Substitutions in a nanobody designed against DivK

The target is the polar-differentiation response regulator DivK from Planctomycetia, possibly a single domain of the protein.

Target sequence: MASPPSRSPDAPARNSRVLIVDDNKDLALSLARLLSILGYEVRTEFDGARGIEAAREFQPRAILLDIGLPRIDGYQVARTLRDEGLNMLIIAISGYGQEEDRRRSQQAGMDHHVTKPVDVKTIASLIGDPA

Starting nanobody, numbered sequentially along the chain: QVQLQESGGGLVQPGGSLRLSCAASGLDDDFHIYSWYRQAPGKERELVATTLDFFTNAQYADSVKGRFTISRDNAKNTVSLQMNSLKPEDTAVYYCNLGEFSGLTIEDYWGQGTQVTVSS

Predicted complex (target, then binder):
């Protein structure tokens, strides 16, 4: 089922598109399955470079972004997207939730920081109603 | 422990209406999906309608769009299926389903089923 087009960059997007960028394929695919059941349109990518390309092409409402990506890490992905003026919701996913990790996420332009293990209820509450 | 109790099935003529109801008890939290499924003799169980406590959206099988309406009463933890303009093809056992999310898994709970028969 086709999603409605994205809204202006100055307003929260009302589309149902969610992009997951995480090199842990089992986690990414499991999360994608549950979010799809909840009504989101989900795309997965498994490295930062492809994540950046997908963000441009797919124009998601939200990105679930693993920080520990190889080569181009999640901080670099977030900074790149923000430098390009993309304002979609970015939710950082990390093994640690210490205060320093939260500060780095904010400085990179991420909106939320979620610690593993990932809980789909928490993710859905941060993204909001899929349409 | 989650328990589902269905009601409202019966015999109805083509073009008629029925309202199914499903009462849920034993819920651990407020994050779950209610669905109605149906199974005709010799066929696989199919999704009819789904809704979420958390979200306002409802989804329907193409075959029932515009005729069936799913609704919920959060105060009573009930979900209902209003079935209008019934056709013989709607004859089936209708099942209430509740999906509870936990971490990265979902656990399904099922009612006993209620028979809907649409016949002249």
């Amino acid at each position: 089922m086709a999603s409605p087009p994205s809204r202006s960059p100055d307003a929260p997007a009302r589309n149902s598109r969610v992009l997951i960028v995480d090199d842990n394929k089992d986690l990414a695919l499991s999360l994608a399955r549950l979010l799809s059941i909840l009504g989101y349109e989900v795309r997965t990518e498994f490295d930062g470079a492809r994540g950046i390309e997908a963000a441009r092409e797919f124009q998601p409402r939200a990105i679930l972004l693993d920080i520990g990506l190889p080569r181009i890490d999640g901080y670099q992905v977030a900074r790149t997207l923000r430098d390009e003026g993309l304002n979609m919701l970015i939710i950082a996913i990390s093994g640690y939730g210490q205060e320093e990790d939260r500060r780095r996420s904010q400085q990179a332009g991420m909106d939320h920081h979620v610690t593993k293990p990932v809980d789909v209820k928490t993710i859905a509450s941060l993204i909001g109603d899929p349409a | 422990q989650v328990q589902l109790q269905e009601s409202g099935g019966g015999l109805v003529q083509p073009g008629g209406s029925l309202r199914l109801s499903c009462a849920a008890s034993g819920l651990d939290d407020d994050f779950h999906i209610y669905s109605w499924y149906r199974q005709a003799p010799g066929k696989e169980r199919e999704l009819v309608a789904t809704t979420l406590d958390f979200f306002t959206n409802a989804q329907y099988a193409d075959s029932v769009k515009g005729r069936f309406t799913i609704s919920r009463d959060n105060a009573k933890n009930t979900v209902s299926l209003q079935m209008n303009s019934l056709k013989p093809e709607d004859t089936a056992v209708y099942y209430c389903n509740l999906g509870e999310f936990s971490g990265l898994t979902i656990e399904d709970y099922w009612g006993q089923g209620t028979q809907v028969t649409v016949s002249s």

All structures and binding outcomes described here are computed predictions, and none has been measured in an experiment.

Trial 1 makes the substitution F55L in CDR2, and predicted binding is reduced relative to the starting design. The binder's Phe55 lies against target residues Leu38, Tyr40, Gly128, Asp129 and Pro130. With leucine, the model cannot place the nanobody reliably. Leucine is also hydrophobic, but in this arrangement of the loop it may cover the patch less well than a flat ring.

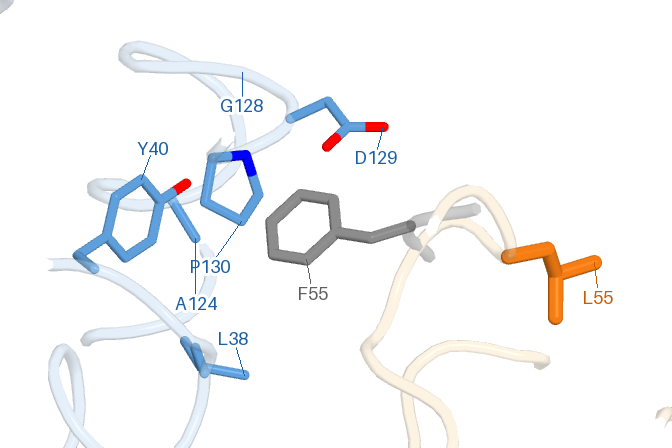
F55L is overlaid on the earlier design's pose near target Leu38, Tyr40, Asp129 and Pro130, with the old side chain gray, the new one orange and target residues blue. These views use one predicted model apiece and draw its polar contacts as dashes; some don't hold up in repeat predictions, and the text doesn't count them.

Trial 2 tests L104I in CDR3, which is predicted to be damaging. Leu104 of the binder rests on Leu31 and Leu34 of a target helix, whereas the variant has no dependable binding geometry. Isoleucine is the same size as leucine but branches closer to the backbone, so shape probably matters here as well as hydrophobicity.

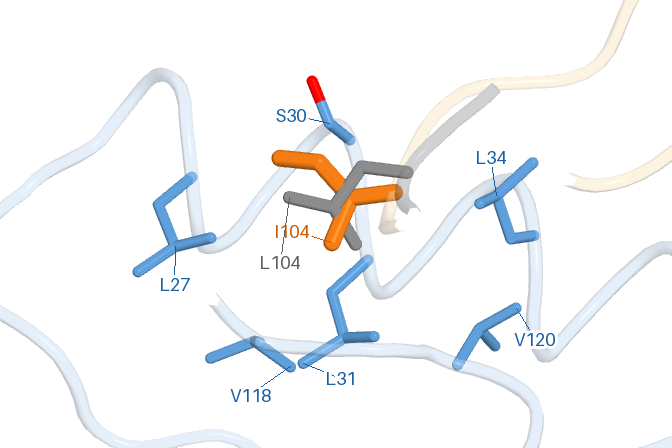
L104I is shown with target residues including Leu31, Leu34, Val118 and Val120.

Trial 3 introduces G103S, also in CDR3, and the calculation disfavors it. The binder's Gly103 forms a main-chain hydrogen bond with the main chain of target Val120, and with serine the docking becomes uncertain. Glycine allows close approach and unusual backbone angles, either of which even a small side chain could compromise.

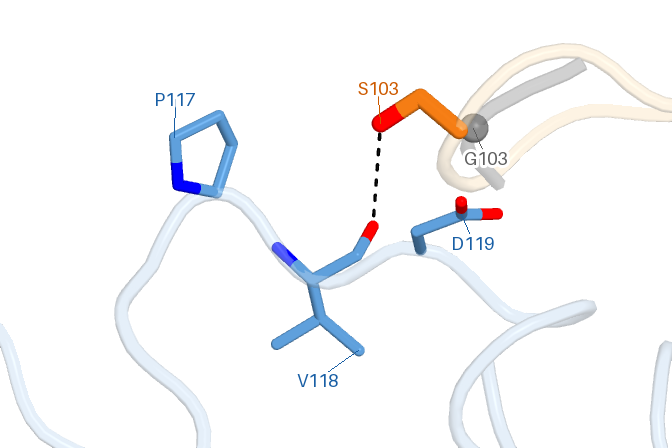
G103S is shown beside target Pro117, Val118 and Asp119.

In trial 4, the CDR1 substitution F31D reduces predicted binding. Phe31 of the binder contacts target Leu38 and Lys121, while the aspartate variant yields no trustworthy complex. A carboxylate might seem a good partner for lysine, but the binder's Asp29 already makes a salt bridge with Lys121. The ring is probably more useful for covering Leu38 and the hydrocarbon part of the lysine.

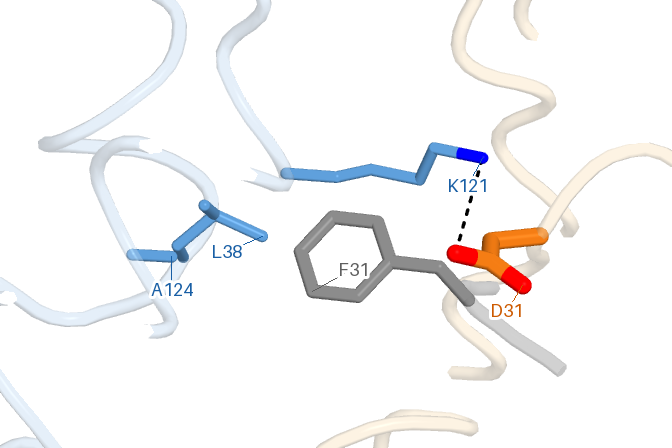
F31D is shown with target Leu38, Lys121 and Ala124.

Trial 5 places F54M in CDR2 and leaves predicted binding essentially unchanged. The binder's Phe54 touches target Ala124 and Ser125, while methionine makes no persistent contact. Those interactions therefore seem to contribute little. The starting sequence remains the best design so far.

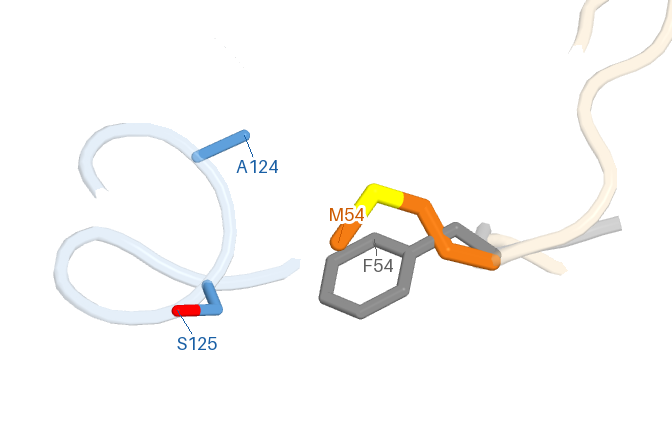
F54M is shown near target Ala124 and Ser125.

Trial 6 makes the neighboring substitution D53P, which is predicted to be advantageous. The binder's Asp53 has no consistent partner on the target, whereas proline sits against target Leu38. Other binder contacts shift too: Phe54 gains target Asp129 and Pro130, Phe101 gains Lys121, and Phe55 loses Asp129. Proline removes a charge near a hydrophobic surface and restricts the backbone, which may settle CDR2 into a better fit. D53P is carried forward in the new best design so far.

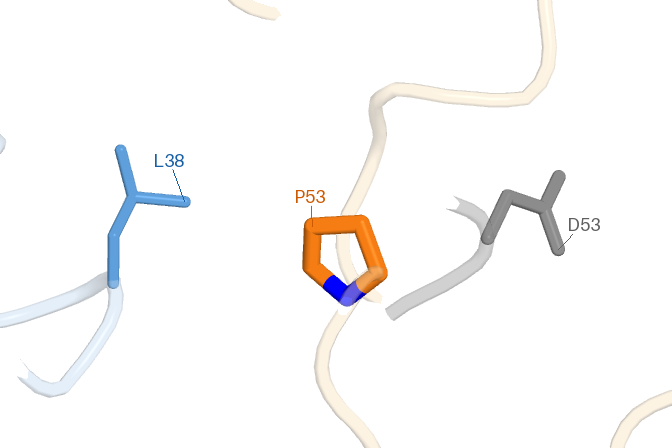
D53P is shown next to target Leu38.

Trial 7 tries L104W, and predicted binding is greatly reduced. In the best design so far, the binder's Leu104 contacts target Leu31 and Val118. With tryptophan, the model finds no convincing placement for the nanobody. The indole ring is probably too bulky, and together with the isoleucine result this suggests a space closely matched to leucine.

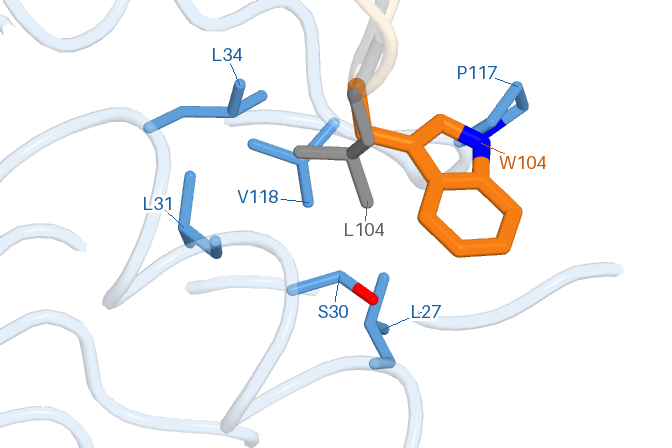
L104W is shown among target residues including Leu27, Leu31, Leu34 and Val118.

Trial 8 introduces F55G, and the calculation favors it. In the design carrying Pro53, the binder's Phe55 no longer holds any stable contact with the target, and glycine makes none either, so direct contacts do not explain the gain. Glycine may help the loop turn while removing an exposed ring. Trial 1 changed this position while the ring was still engaged, a reminder that a residue's value can depend on its neighbors. F55G joins D53P in the best design so far.

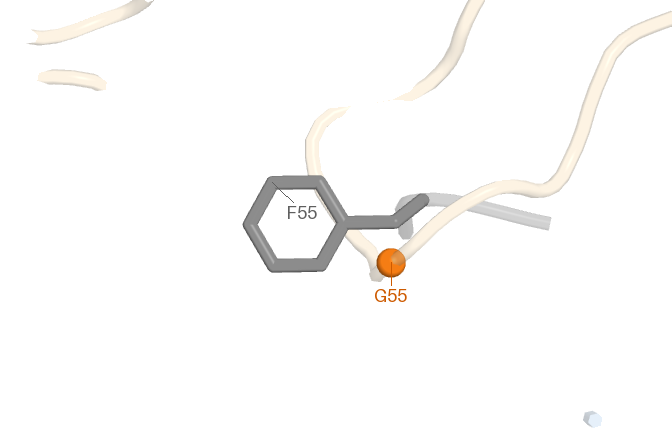
F55G is shown with no target residue close enough to be drawn.

Trial 9 tests F101Y in CDR3, which is predicted to be severely damaging. The binder's Phe101 nestles among target Leu34, Leu38, Val120 and Lys121. Tyrosine keeps all of these contacts and adds a hydrogen bond from its backbone to Lys121, so the contacts alone do not account for the loss. One possibility is that its hydroxyl group is costly to bury in such nonpolar surroundings.

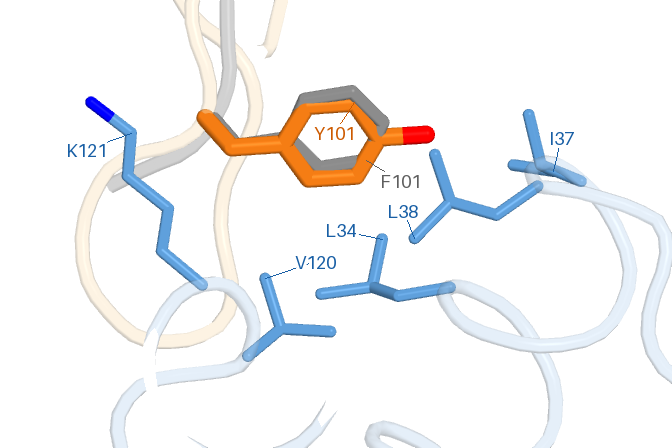
F101Y is shown with target Leu34, Ile37, Leu38, Val120 and Lys121.

Trial 10 substitutes the same position with F101D, and predicted binding falls sharply. In place of the ring's contacts with target Leu34, Leu38, Val120 and Lys121, there is no well-defined complex. Aspartate is short and charged, so it would probably leave the hydrophobic site unfilled while giving up favorable interactions with water.

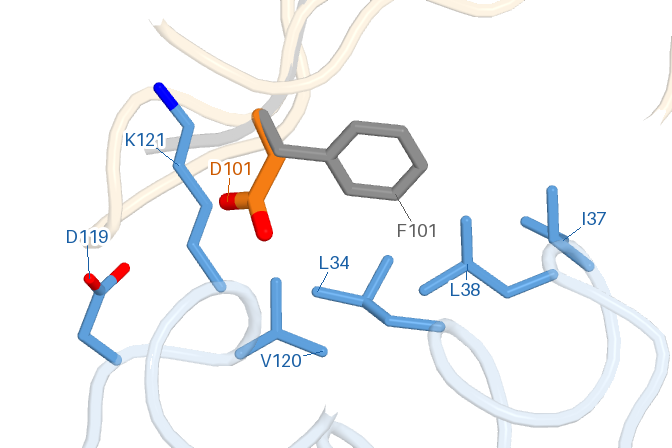
F101D is overlaid on the earlier design's pose near target Leu34, Leu38, Val120 and Lys121.

In trial 11, F101I is disfavored by the calculation, though less strongly than tyrosine or aspartate. Of the ring's target partners, isoleucine keeps only Leu38, and the binder's Leu104 also loses touch with target Val118. Isoleucine has suitable nonpolar chemistry but seems to lack the reach needed to span the site.

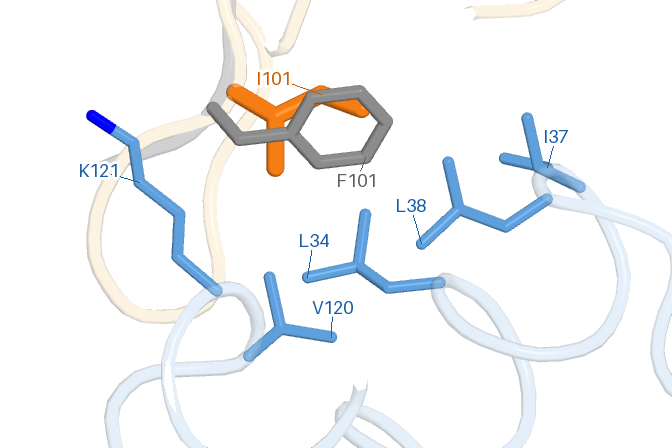
F101I is shown with target Leu34, Leu38, Val120 and Lys121.

Trial 12 makes F101K, which is predicted to be highly damaging. The packing of the binder's Phe101 gives way to a complex that the model cannot settle. Lysine would bring a positive charge into the hydrophobic site and close to the target's own Lys121. With both charges faring poorly, the site appears to prefer a nonpolar occupant.

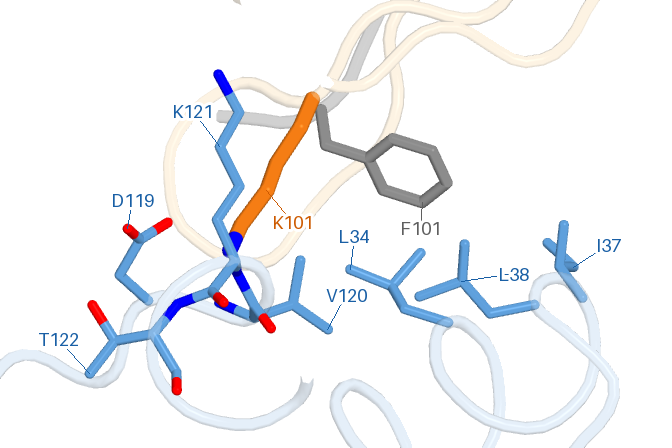
F101K is overlaid on the earlier design's pose near target Leu34, Leu38, Val120 and Lys121.

Trial 13 introduces I106L in CDR3, and predicted binding is improved. The binder's Ile106 touches target Leu34, whereas leucine contacts Ile37, about one turn farther along the helix. Moving the branch outward may let the side chain meet a part of the hydrophobic face that other binder residues leave uncovered. I106L is retained alongside D53P and F55G in the best design so far.

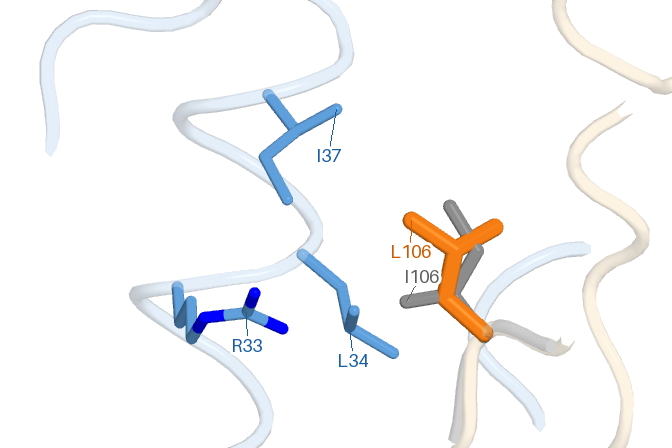
I106L is shown beside target Arg33, Leu34 and Ile37.

Trial 14 tests F101Y with Leu106 now present, and the calculation strongly disfavors it. Tyrosine preserves the contacts of Phe101 with target Leu34, Leu38, Val120 and Lys121, and this time donates a hydrogen bond to the backbone of Leu34. Meanwhile, the binder's Phe54 loses contact with target Tyr40. As in trial 9, an added hydrogen bond brings no overall benefit, perhaps because it cannot repay the cost of accommodating the hydroxyl.

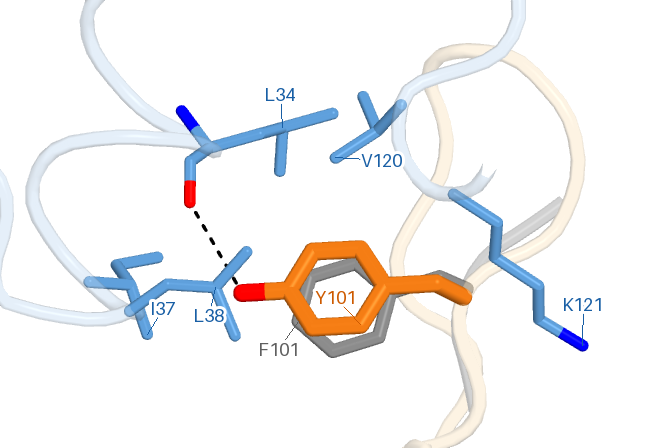
F101Y is shown in the Leu106 design with target Leu34, Leu38, Val120 and Lys121.

Trial 15 tries F54L, which is predicted to be tolerated, with no clear gain or loss. The binder's Phe54 now lies against target Leu38, Tyr40, Asp129 and Pro130, and leucine keeps all but Leu38. As with methionine earlier, an aromatic ring seems unnecessary here. The substitution is not carried forward.

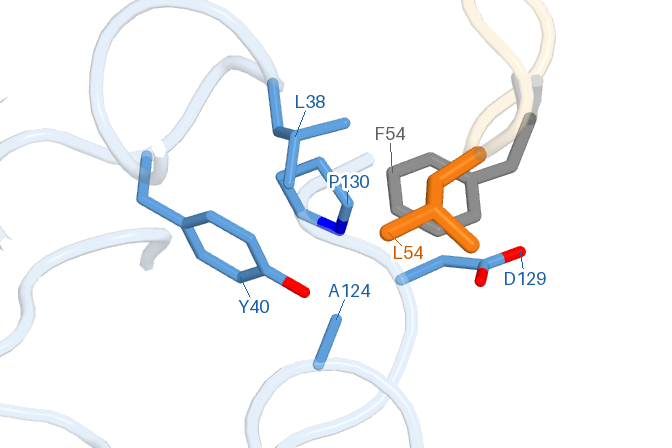
F54L is shown with target Leu38, Tyr40, Asp129 and Pro130.

The best design overall carries D53P/F55G/I106L. Its predicted binding is much better than that of the starting nanobody, and the model has moderate confidence in its interface.

Final sequence: QVQLQESGGGLVQPGGSLRLSCAASGLDDDFHIYSWYRQAPGKERELVATTLPFGTNAQYADSVKGRFTISRDNAKNTVSLQMNSLKPEDTAVYYCNLGEFSGLTLEDYWGQGTQVTVSS

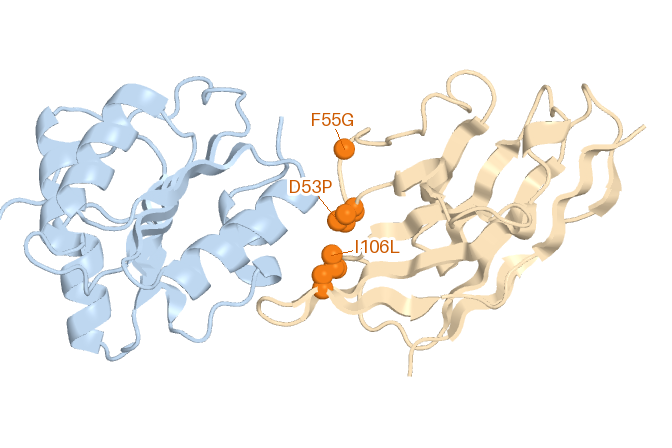
The final complex is shown with the target pale blue, the binder pale orange and the side chains changed by D53P/F55G/I106L as orange spheres.

The predictions favor a binder that covers the target's hydrophobic helical surface with closely fitting nonpolar side chains. Binder position 101 is best served by phenylalanine, spanning target Leu34, Leu38, Val120 and Lys121. Leucine is preferred at 104, against target Ser30, Leu31 and Val118, and at 106, against Ile37. Gly103 makes backbone hydrogen bonds to target Asp119 and Val120. In CDR1, Phe31 covers target Leu38, Lys121 and Ala124, while Asp29, which was never varied, pairs with Lys121.

In CDR2, the calculation favors proline at 53, which joins the binder's Leu52 on target Leu38, and glycine at 55 once that proline is present. Position 54 is more permissive, accepting the other hydrophobic residues tried. The changes it disfavors are charge, a hydroxyl or a shorter branched side chain at 101, extra bulk or altered branching at 104, serine at 103 and aspartate at 31.